Student: The target is an S-protein homolog from Acereae, possibly just one domain: MAQTQPAASAIDLNPKYRVRITNEFSNNDDPLVIHCWSHDDDLGVHTLWMNNEWYWEFANKFLGRTHFVCNMTHGIKEKTVDVYDTYNNDLKCEREKKCNWSIREGGFLFFSEEKNSLIKYYDWW

The starting nanobody, numbered sequentially, is: QVQLVESGGGLVQAGGSLRLSCAASGFTLSINAMGWYRQAPGKEREFVAAINWDDGNTYYADSVKGRFTISRDNAKNTVYLQMNSLKPEDTAVYYCAVRLVTRRRPLPVLTYWGQGTQVTVSS

In silico complex, binder last:
């Protein structure tokens, strides 16, 4: 096909986004167990041992909210949090289209595009 | 009632091998992962190896990579630890752990521990 550019760009111009969750606890006493979903999709249960990561990619809806929620468990700690949300300026990751989460003993760290650094976005408590 | 039955420990000379097994029973929940931990006298318990039940992926502590192999038998809810090239510093009580999840969500992760099996490696 001589139209490599038109085929790629003509099919789908929706930008692709990625959410990545990395277990950065200091040891493997317990794994990080995550279960993520949106209104449209259940992404299943994923078990991350230390320094392992899981990510998924998606295109935002043409109209409406794109919103991913994850339940995360580490040992006796458990929390359900938003990890992507087009209605939250912090969590829509518009510049790099990548929301990077680092999950640790100290909390849920999120890479802030504005600050160009990891910040503690949620606590376990 | 959840039960973990560990076996395969014992006394072995350095350079030798042992195979541990751990069978889990007494639950209707799904297995999320099984693994092995160890604790030497006067030391904290440390992670040895784990296997995720859904995809079979395995994970090892750096100190045992290349020497130990974790495997499973799904039909028997059993995990194995093949320990090769054993060293005196491998001497410890080895504990099996099972992590269970409900099939409904949202779910807690429940961890149960075996009673331990002694592994002693003499020089």
């Amino acid at each position: 096909m001589a139209q490599t550019q038109p085929a790629a760009s003509a099919i789908d111009l929706n930008p692709k986004y990625r959410v990545r969750i990395t277990n950065e606890f200091s040891n493997n006493d317990d794994p990080l167990v995550i279960h993520c979903w949106s209104h449209d999709d259940d992404l299943g249960v994923h078990t991350l041992w230390m320094n392992n990561e899981w990510y998924w990619e998606f295109a935002n809806k043409f109209l409406g909210r794109t919103h991913f929620v994850c339940n995360m468990t580490h040992g006796i700690k458990e929390k359900t949090v938003d990890v992507y949300d087009t209605y939250n300026n912090d969590l829509k990751c518009e510049r790099e289209k990548k929301c990077n989460w680092s999950i640790r003993e100290g909390g849920f760290l999120f890479f802030s595009e504005e600050k160009n650094s990891l910040i503690k976005y949620y606590d376990w408590w | 009632q959840v039960q973990l039955v560990e076996s395969g420990g014992g006394l072995v000379q350095a350079g030798g091998s042992l195979r541990l097994s751990c069978a889990a029973s007494g639950f209707t929940l799904s297995i999320n992962a099984m693994g092995w931990y160890r604790q030497a006298p006067g030391k904290e318990r440390e992670f040895v190896a784990a296997i995720n039940w859904d995809d079979g992926n395995t994970y090892y502590a750096d100190s045992v990579k290349g020497r130990f192999t974790i495997s499973r038998d799904n039909a028997k809810n059993t995990v194995y630890l093949q320990m090769n090239s054993l060293k005196p510093e491998d001497t410890a009580v080895y504990y099996c752990a099972v992590r269970l999840v409900t099939r409904r969500r949202p779910l807690p992760v429940l961890t149960y521990w075996g009673q331990g099996t002694q592994v002693t490696v003499s020089s």

Tutor: Every structure and every change in binding here is a prediction, not a measurement.

Student: What does p.Asn32Lys/p.Arg105Tyr do to the binder?

Tutor: Asn32, in CDR1, hydrogen-bonds to target Thr47. Arg105, in CDR3, lies against target His35 and forms a salt bridge with Asp42. The design comes out far behind in the prediction, with no reliable binding mode. Either mutation could be responsible.

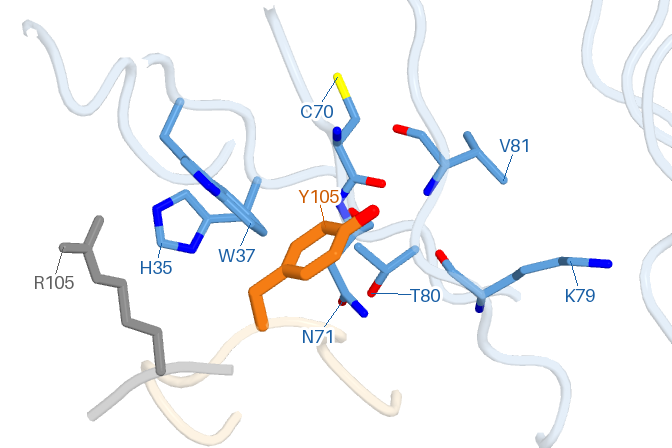
Here p.Arg105Tyr is overlaid on the parent pose near target His35, Trp37 and Asn71, with the old side chain gray, the new one orange and target residues blue. The close-ups each come from a single predicted structure, whose polar contacts are dashed; the text follows the consensus of the predictions, so the two can differ.

Student: And p.Arg105Glu alone?

Tutor: This reverses the charge facing target Asp42. The prediction puts it far behind, without a dependable pose. Glutamate probably turns an attraction into repulsion.

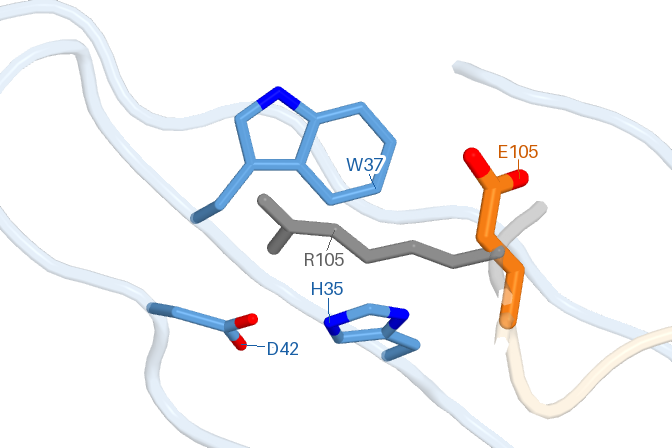
The mutation p.Arg105Glu is shown with target His35, Trp37 and Asp42.

Student: What about p.Asn52Trp/p.Tyr59Ile, in CDR2?

Tutor: Binder Asn52 hydrogen-bonds to target Trp49 and the backbone of Thr47, while Tyr59 rests on the target's Trp49 and Asn52. This design falls far behind, and its placement is uncertain. Tryptophan may be unable to reproduce those hydrogen bonds, though the isoleucine could also hurt.

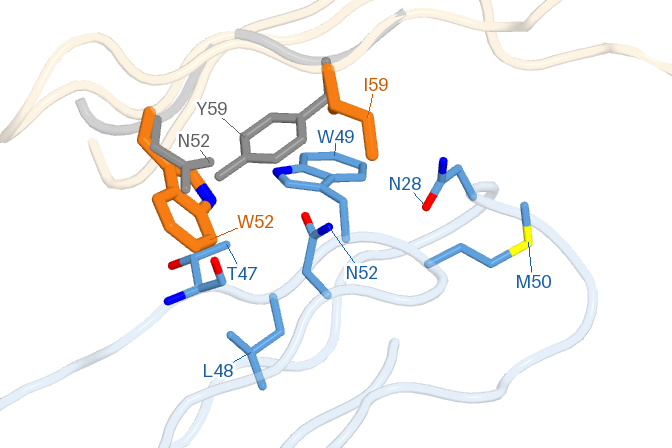
The pair p.Asn52Trp/p.Tyr59Ile is overlaid on the parent pose by target Thr47, Trp49 and Asn52.

Student: How does p.Tyr59Pro/p.Arg99Tyr fare?

Tutor: Besides replacing that tyrosine, it removes CDR3's Arg99, which touches target Pro31, pairs with Asp30 and hydrogen-bonds to the Asp29 backbone. It comes out ahead in the prediction and becomes the parent sequence. Pro59 keeps contact with target Trp49, Tyr99 meets both Pro31 and Trp49, and binder Asn57 gains a hydrogen bond to target Asn52. Packing among rings may outweigh the lost salt bridge, but the credit can't be divided.

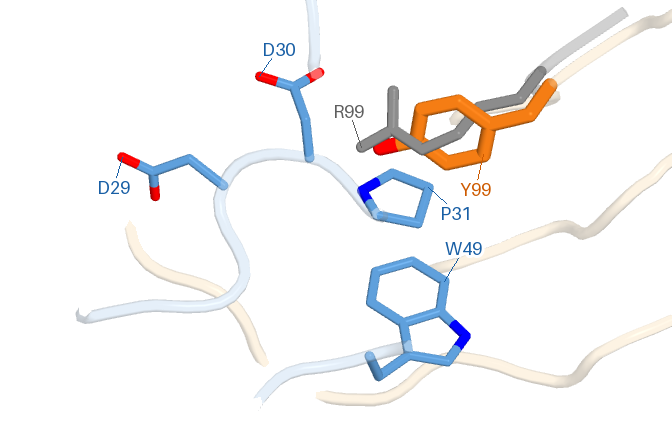
The mutation p.Arg99Tyr is shown with target Asp29, Asp30, Pro31 and Trp49.

Student: Suppose we make p.Asp54Arg/p.Tyr99Arg?

Tutor: Asp54, in CDR2, only grazes target Val45, His46 and Thr47, whereas Tyr99 sits against Pro31 and Trp49. The result trails far behind, with no trustworthy pose. Arginine at 99 was compatible with the starting interface, so its return may not be the whole explanation.

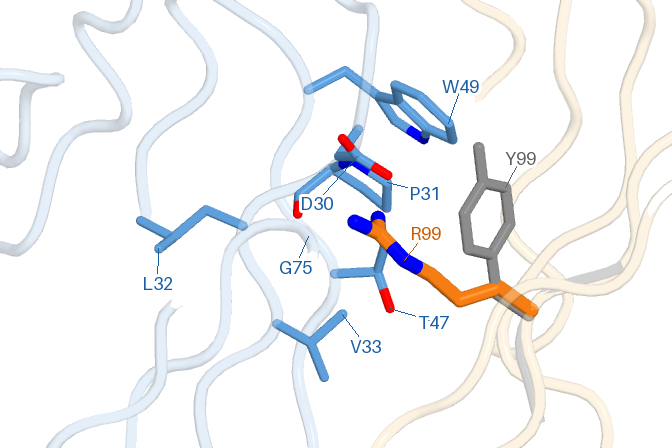
Here p.Tyr99Arg is overlaid on the parent pose near target Asp30, Pro31 and Trp49.

Student: And p.Asp54Ile/p.Tyr99Gly?

Tutor: The same light contact and ring packing are at stake. Again the prediction leaves the design far behind and its pose unresolved. Glycine has no side chain to cover target Pro31 and Trp49, a plausible cause, although Ile54 may contribute.

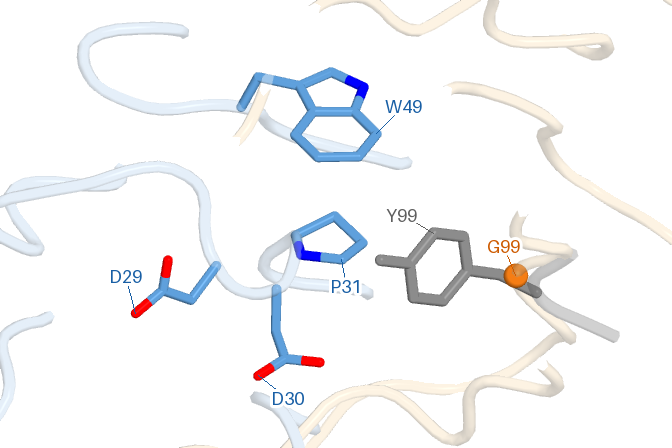
Here p.Tyr99Gly is overlaid on the parent pose beside target Pro31 and Trp49.

Student: What happens with p.Val109Phe?

Tutor: Val109, in CDR3, nestles against target Val33 and Thr73. The design comes out behind. Phenylalanine keeps both contacts and also reaches target Pro31, so the contacts don't explain the setback. The ring may be too bulky there.

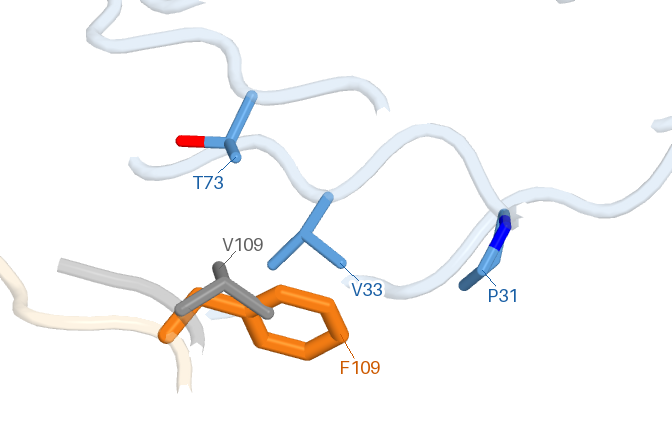
The mutation p.Val109Phe is shown with target Pro31, Val33 and Thr73.

Student: How about p.Arg105Pro/p.Leu107Pro?

Tutor: Arg105 now leans on target Trp37 and pairs with Asp42. Leu107 touches target His35 and Val45, and its backbone hydrogen-bonds to Asn71 and Thr73. The prediction is about level, so the parent sequence stays. Pro105 only brushes target His35, Pro107 retains just His35, and binder Pro106 picks up Asn71. The salt bridge seems dispensable here, perhaps because a stiffer loop compensates.

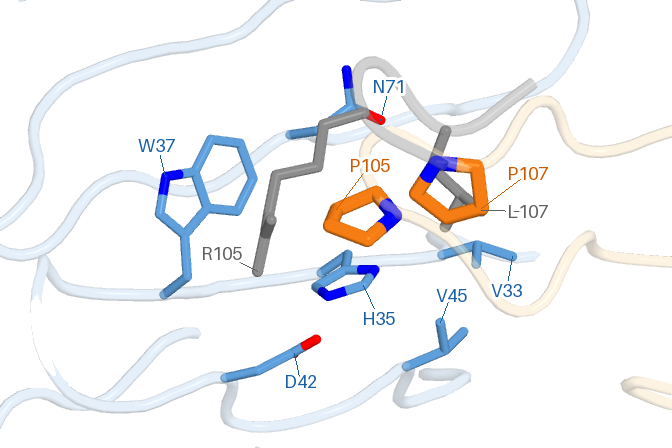
The pair p.Arg105Pro/p.Leu107Pro is shown with target His35, Trp37, Asp42, Val45 and Asn71.

Student: What does p.Asp54Asn/p.Tyr99Glu give?

Tutor: It neutralizes a residue at the fringe of the interface and replaces the ring against target Pro31 and Trp49. It lands far behind, lacking a credible pose. Glutamate near target Asp29 and Asp30 is the likelier culprit, though it isn't isolated.

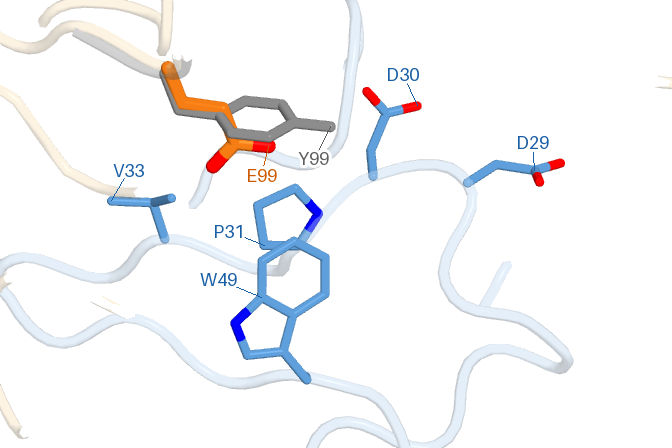
Here p.Tyr99Glu is overlaid on the parent pose near target Asp29, Asp30, Pro31 and Trp49.

Student: And p.Asn52Gly/p.Pro106Leu?

Tutor: Binder Asn52 hydrogen-bonds to target Thr47 and Trp49, while Pro106 skims Asn71, Glu78 and Thr80. Far behind is the predicted result, with no settled placement. Losing the asparagine's bonds could explain it, as could loosening CDR3.

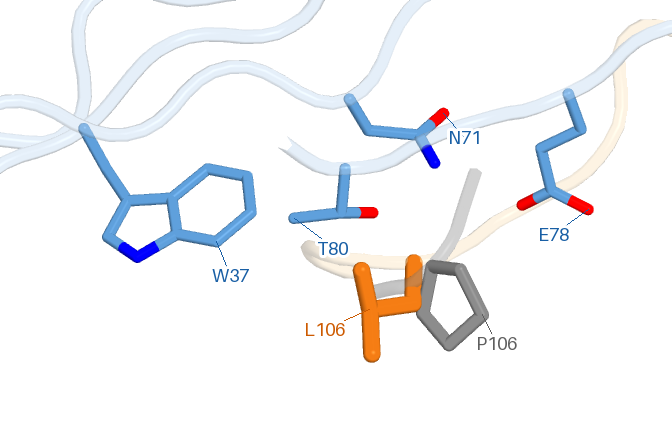
The mutation p.Pro106Leu is shown with target Trp37, Asn71, Glu78 and Thr80.

Student: What about p.Leu107Pro by itself?

Tutor: Leucine supplies the packing on target His35 and Val45 and the backbone bonds to Asn71 and Thr73. The design comes out roughly even and isn't kept. Pro107 holds only His35, but binder Arg105 also reaches that residue and Pro106 meets target Asn71. Those neighbours may offset the losses.

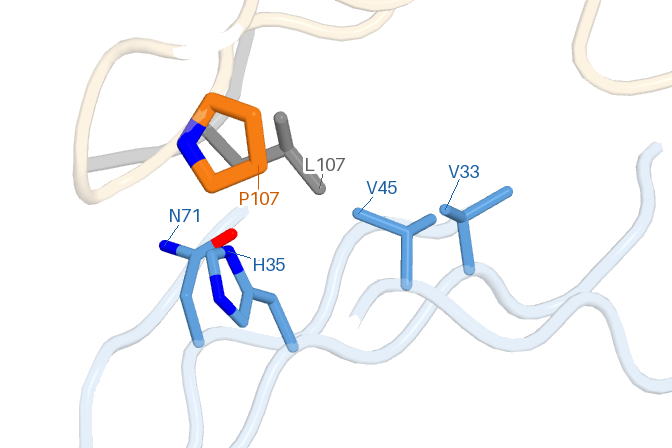
The mutation p.Leu107Pro is shown with target Val33, His35, Val45 and Asn71.

Student: And p.Tyr99Val alone?

Tutor: Tyrosine spans target Pro31 and Trp49, and with valine the design drops far behind in the prediction. Val99 hardly reaches Pro31 and misses Trp49. Binder Asn32 also loses its packing on target Thr47, and Leu107 its backbone bond to Asn71. This single mutation suggests that position 99 needs reach, and hydrophobicity alone won't do.

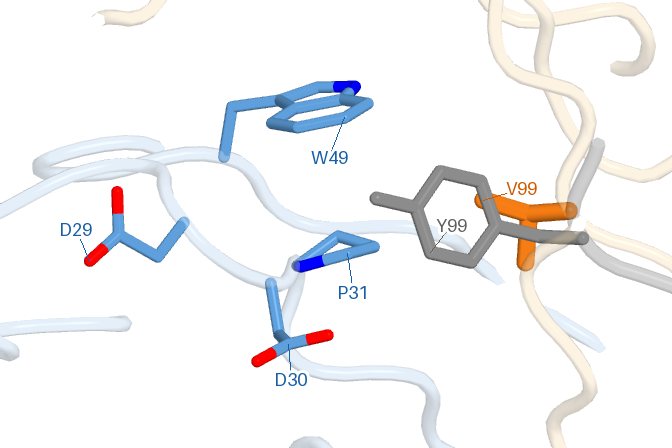
The mutation p.Tyr99Val is shown with target Asp29, Asp30, Pro31 and Trp49.

Student: How does p.Asn32Val do?

Tutor: Asn32 both touches and hydrogen-bonds to target Thr47. Valine comes out ahead, giving a new parent sequence. It makes only glancing contact with target Val33, Val45 and Thr47, and binder Leu107 loses its backbone bond to Asn71, so the contacts don't account for the gain. A small nonpolar group may suit this partly hydrophobic surface better.

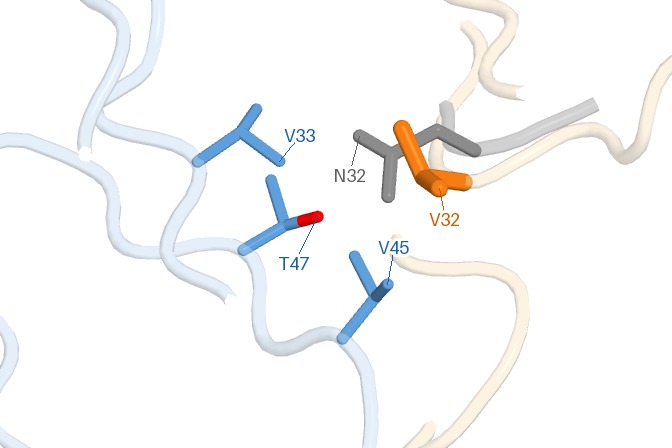
The mutation p.Asn32Val is shown with target Val33, Val45 and Thr47.

Student: What about p.Val32Ala/p.Pro108Leu?

Tutor: Val32 has just those glancing contacts, and Pro108, in CDR3, has no lasting one. The prediction puts this design ahead, and both mutations carry forward. Ala32 grazes target Thr47 and Leu108 stays clear of the target, but binder Arg103 gains target Val45, and Leu107 gains Val33 and Ile34. Either mutation might let CDR3 settle closer.

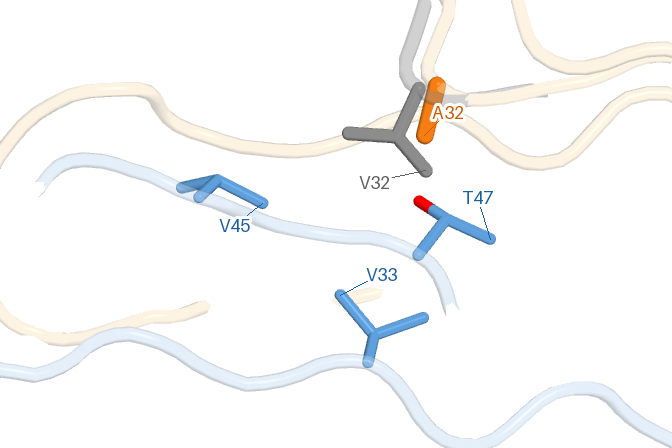
The mutation p.Val32Ala is shown with target Val33, Val45 and Thr47.

Student: And p.Asn57Ser/p.Arg103Tyr?

Tutor: Asn57, in CDR2, hydrogen-bonds to target Asn52, and Arg103 lies on Val45. The design comes out far behind. Tyr103 keeps that packing, but Ser57 loses steady contact. Binder Val101 leaves target Val45, and Leu107 leaves Ile34 while regaining its bond to Asn71. Serine may be too short, or tyrosine may shift CDR3.

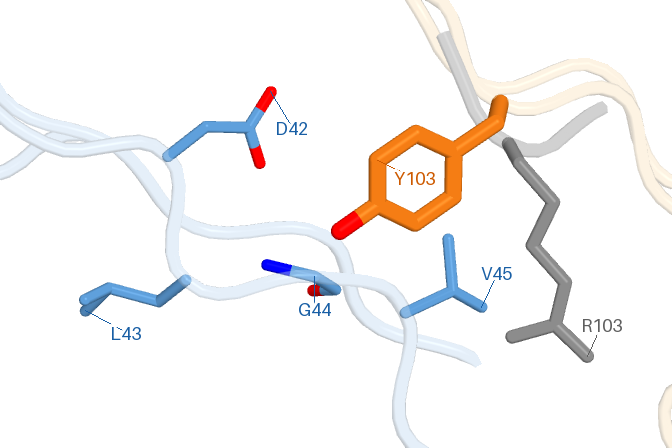
The mutation p.Arg103Tyr is shown with target Asp42, Leu43, Gly44 and Val45.

Student: What does p.Ala33Ile/p.Pro59Ile do?

Tutor: Ala33, in CDR1, lightly touches target Thr47 and Trp49, and Pro59 rests against Trp49. This one ends up far behind in the prediction, with no convincing pose. Either isoleucine could crowd that tryptophan.

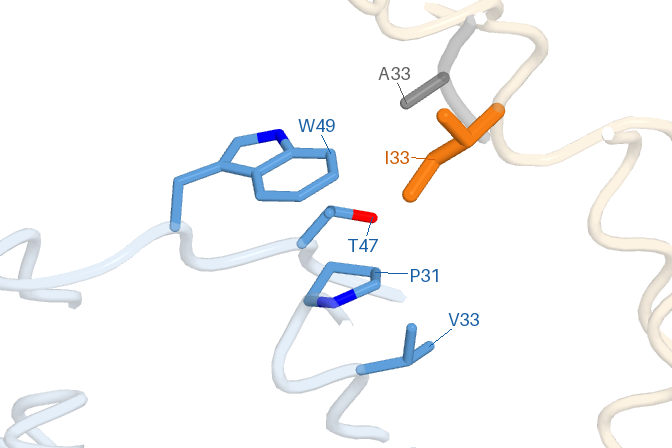
The mutation p.Ala33Ile is shown with target Pro31, Val33, Thr47 and Trp49.

Student: Where does that leave us?

Tutor: The best design carries p.Asn32Ala/p.Tyr59Pro/p.Arg99Tyr/p.Pro108Leu. It comes out far ahead of the start, with a confidently modelled interface. Its sequence is: QVQLVESGGGLVQAGGSLRLSCAASGFTLSIAAMGWYRQAPGKEREFVAAINWDDGNTPYADSVKGRFTISRDNAKNTVYLQMNSLKPEDTAVYYCAVYLVTRRRPLLVLTYWGQGTQVTVSS

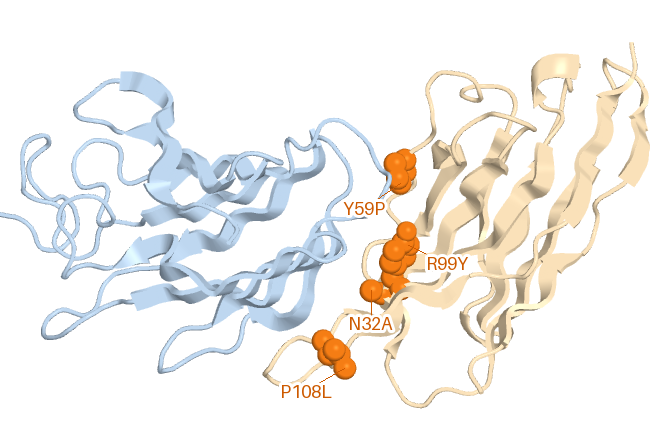
The final complex has the target in pale blue, the binder in pale orange and the side chains that differ from the start as orange spheres.

Student: So what does this target want from a binder?

Tutor: The predictions favor surrounding target Trp49 with binder Phe47, Ala50, Pro59 and, most clearly, a large ring at 99 that also covers target Pro31. They retain hydrogen bonds from binder Asn52 to target Thr47 and Trp49, from Asn57 to target Asn52, and from Tyr37 to the backbone of target Asn28 and Asp29. The framework residues among these are never varied, and the two asparagines change only alongside other mutations.

Along the target's strands, the favored design lays binder Val101 and Arg103 on Val45, Leu107 across Val33, Ile34, His35, Val45 and Asn71, and a compact Val109 on Val33 and Thr73. Position 32 does best small and nonpolar. Arg105 pairs with target Asp42, though prolines at 105 and 107 are tolerated together.

The predictions argue against an acid at 105, a short side chain at 99 and phenylalanine at 109. Less certainly, they discourage an acid at 99, replacing binder Asn52, and isoleucine at 33 or 59.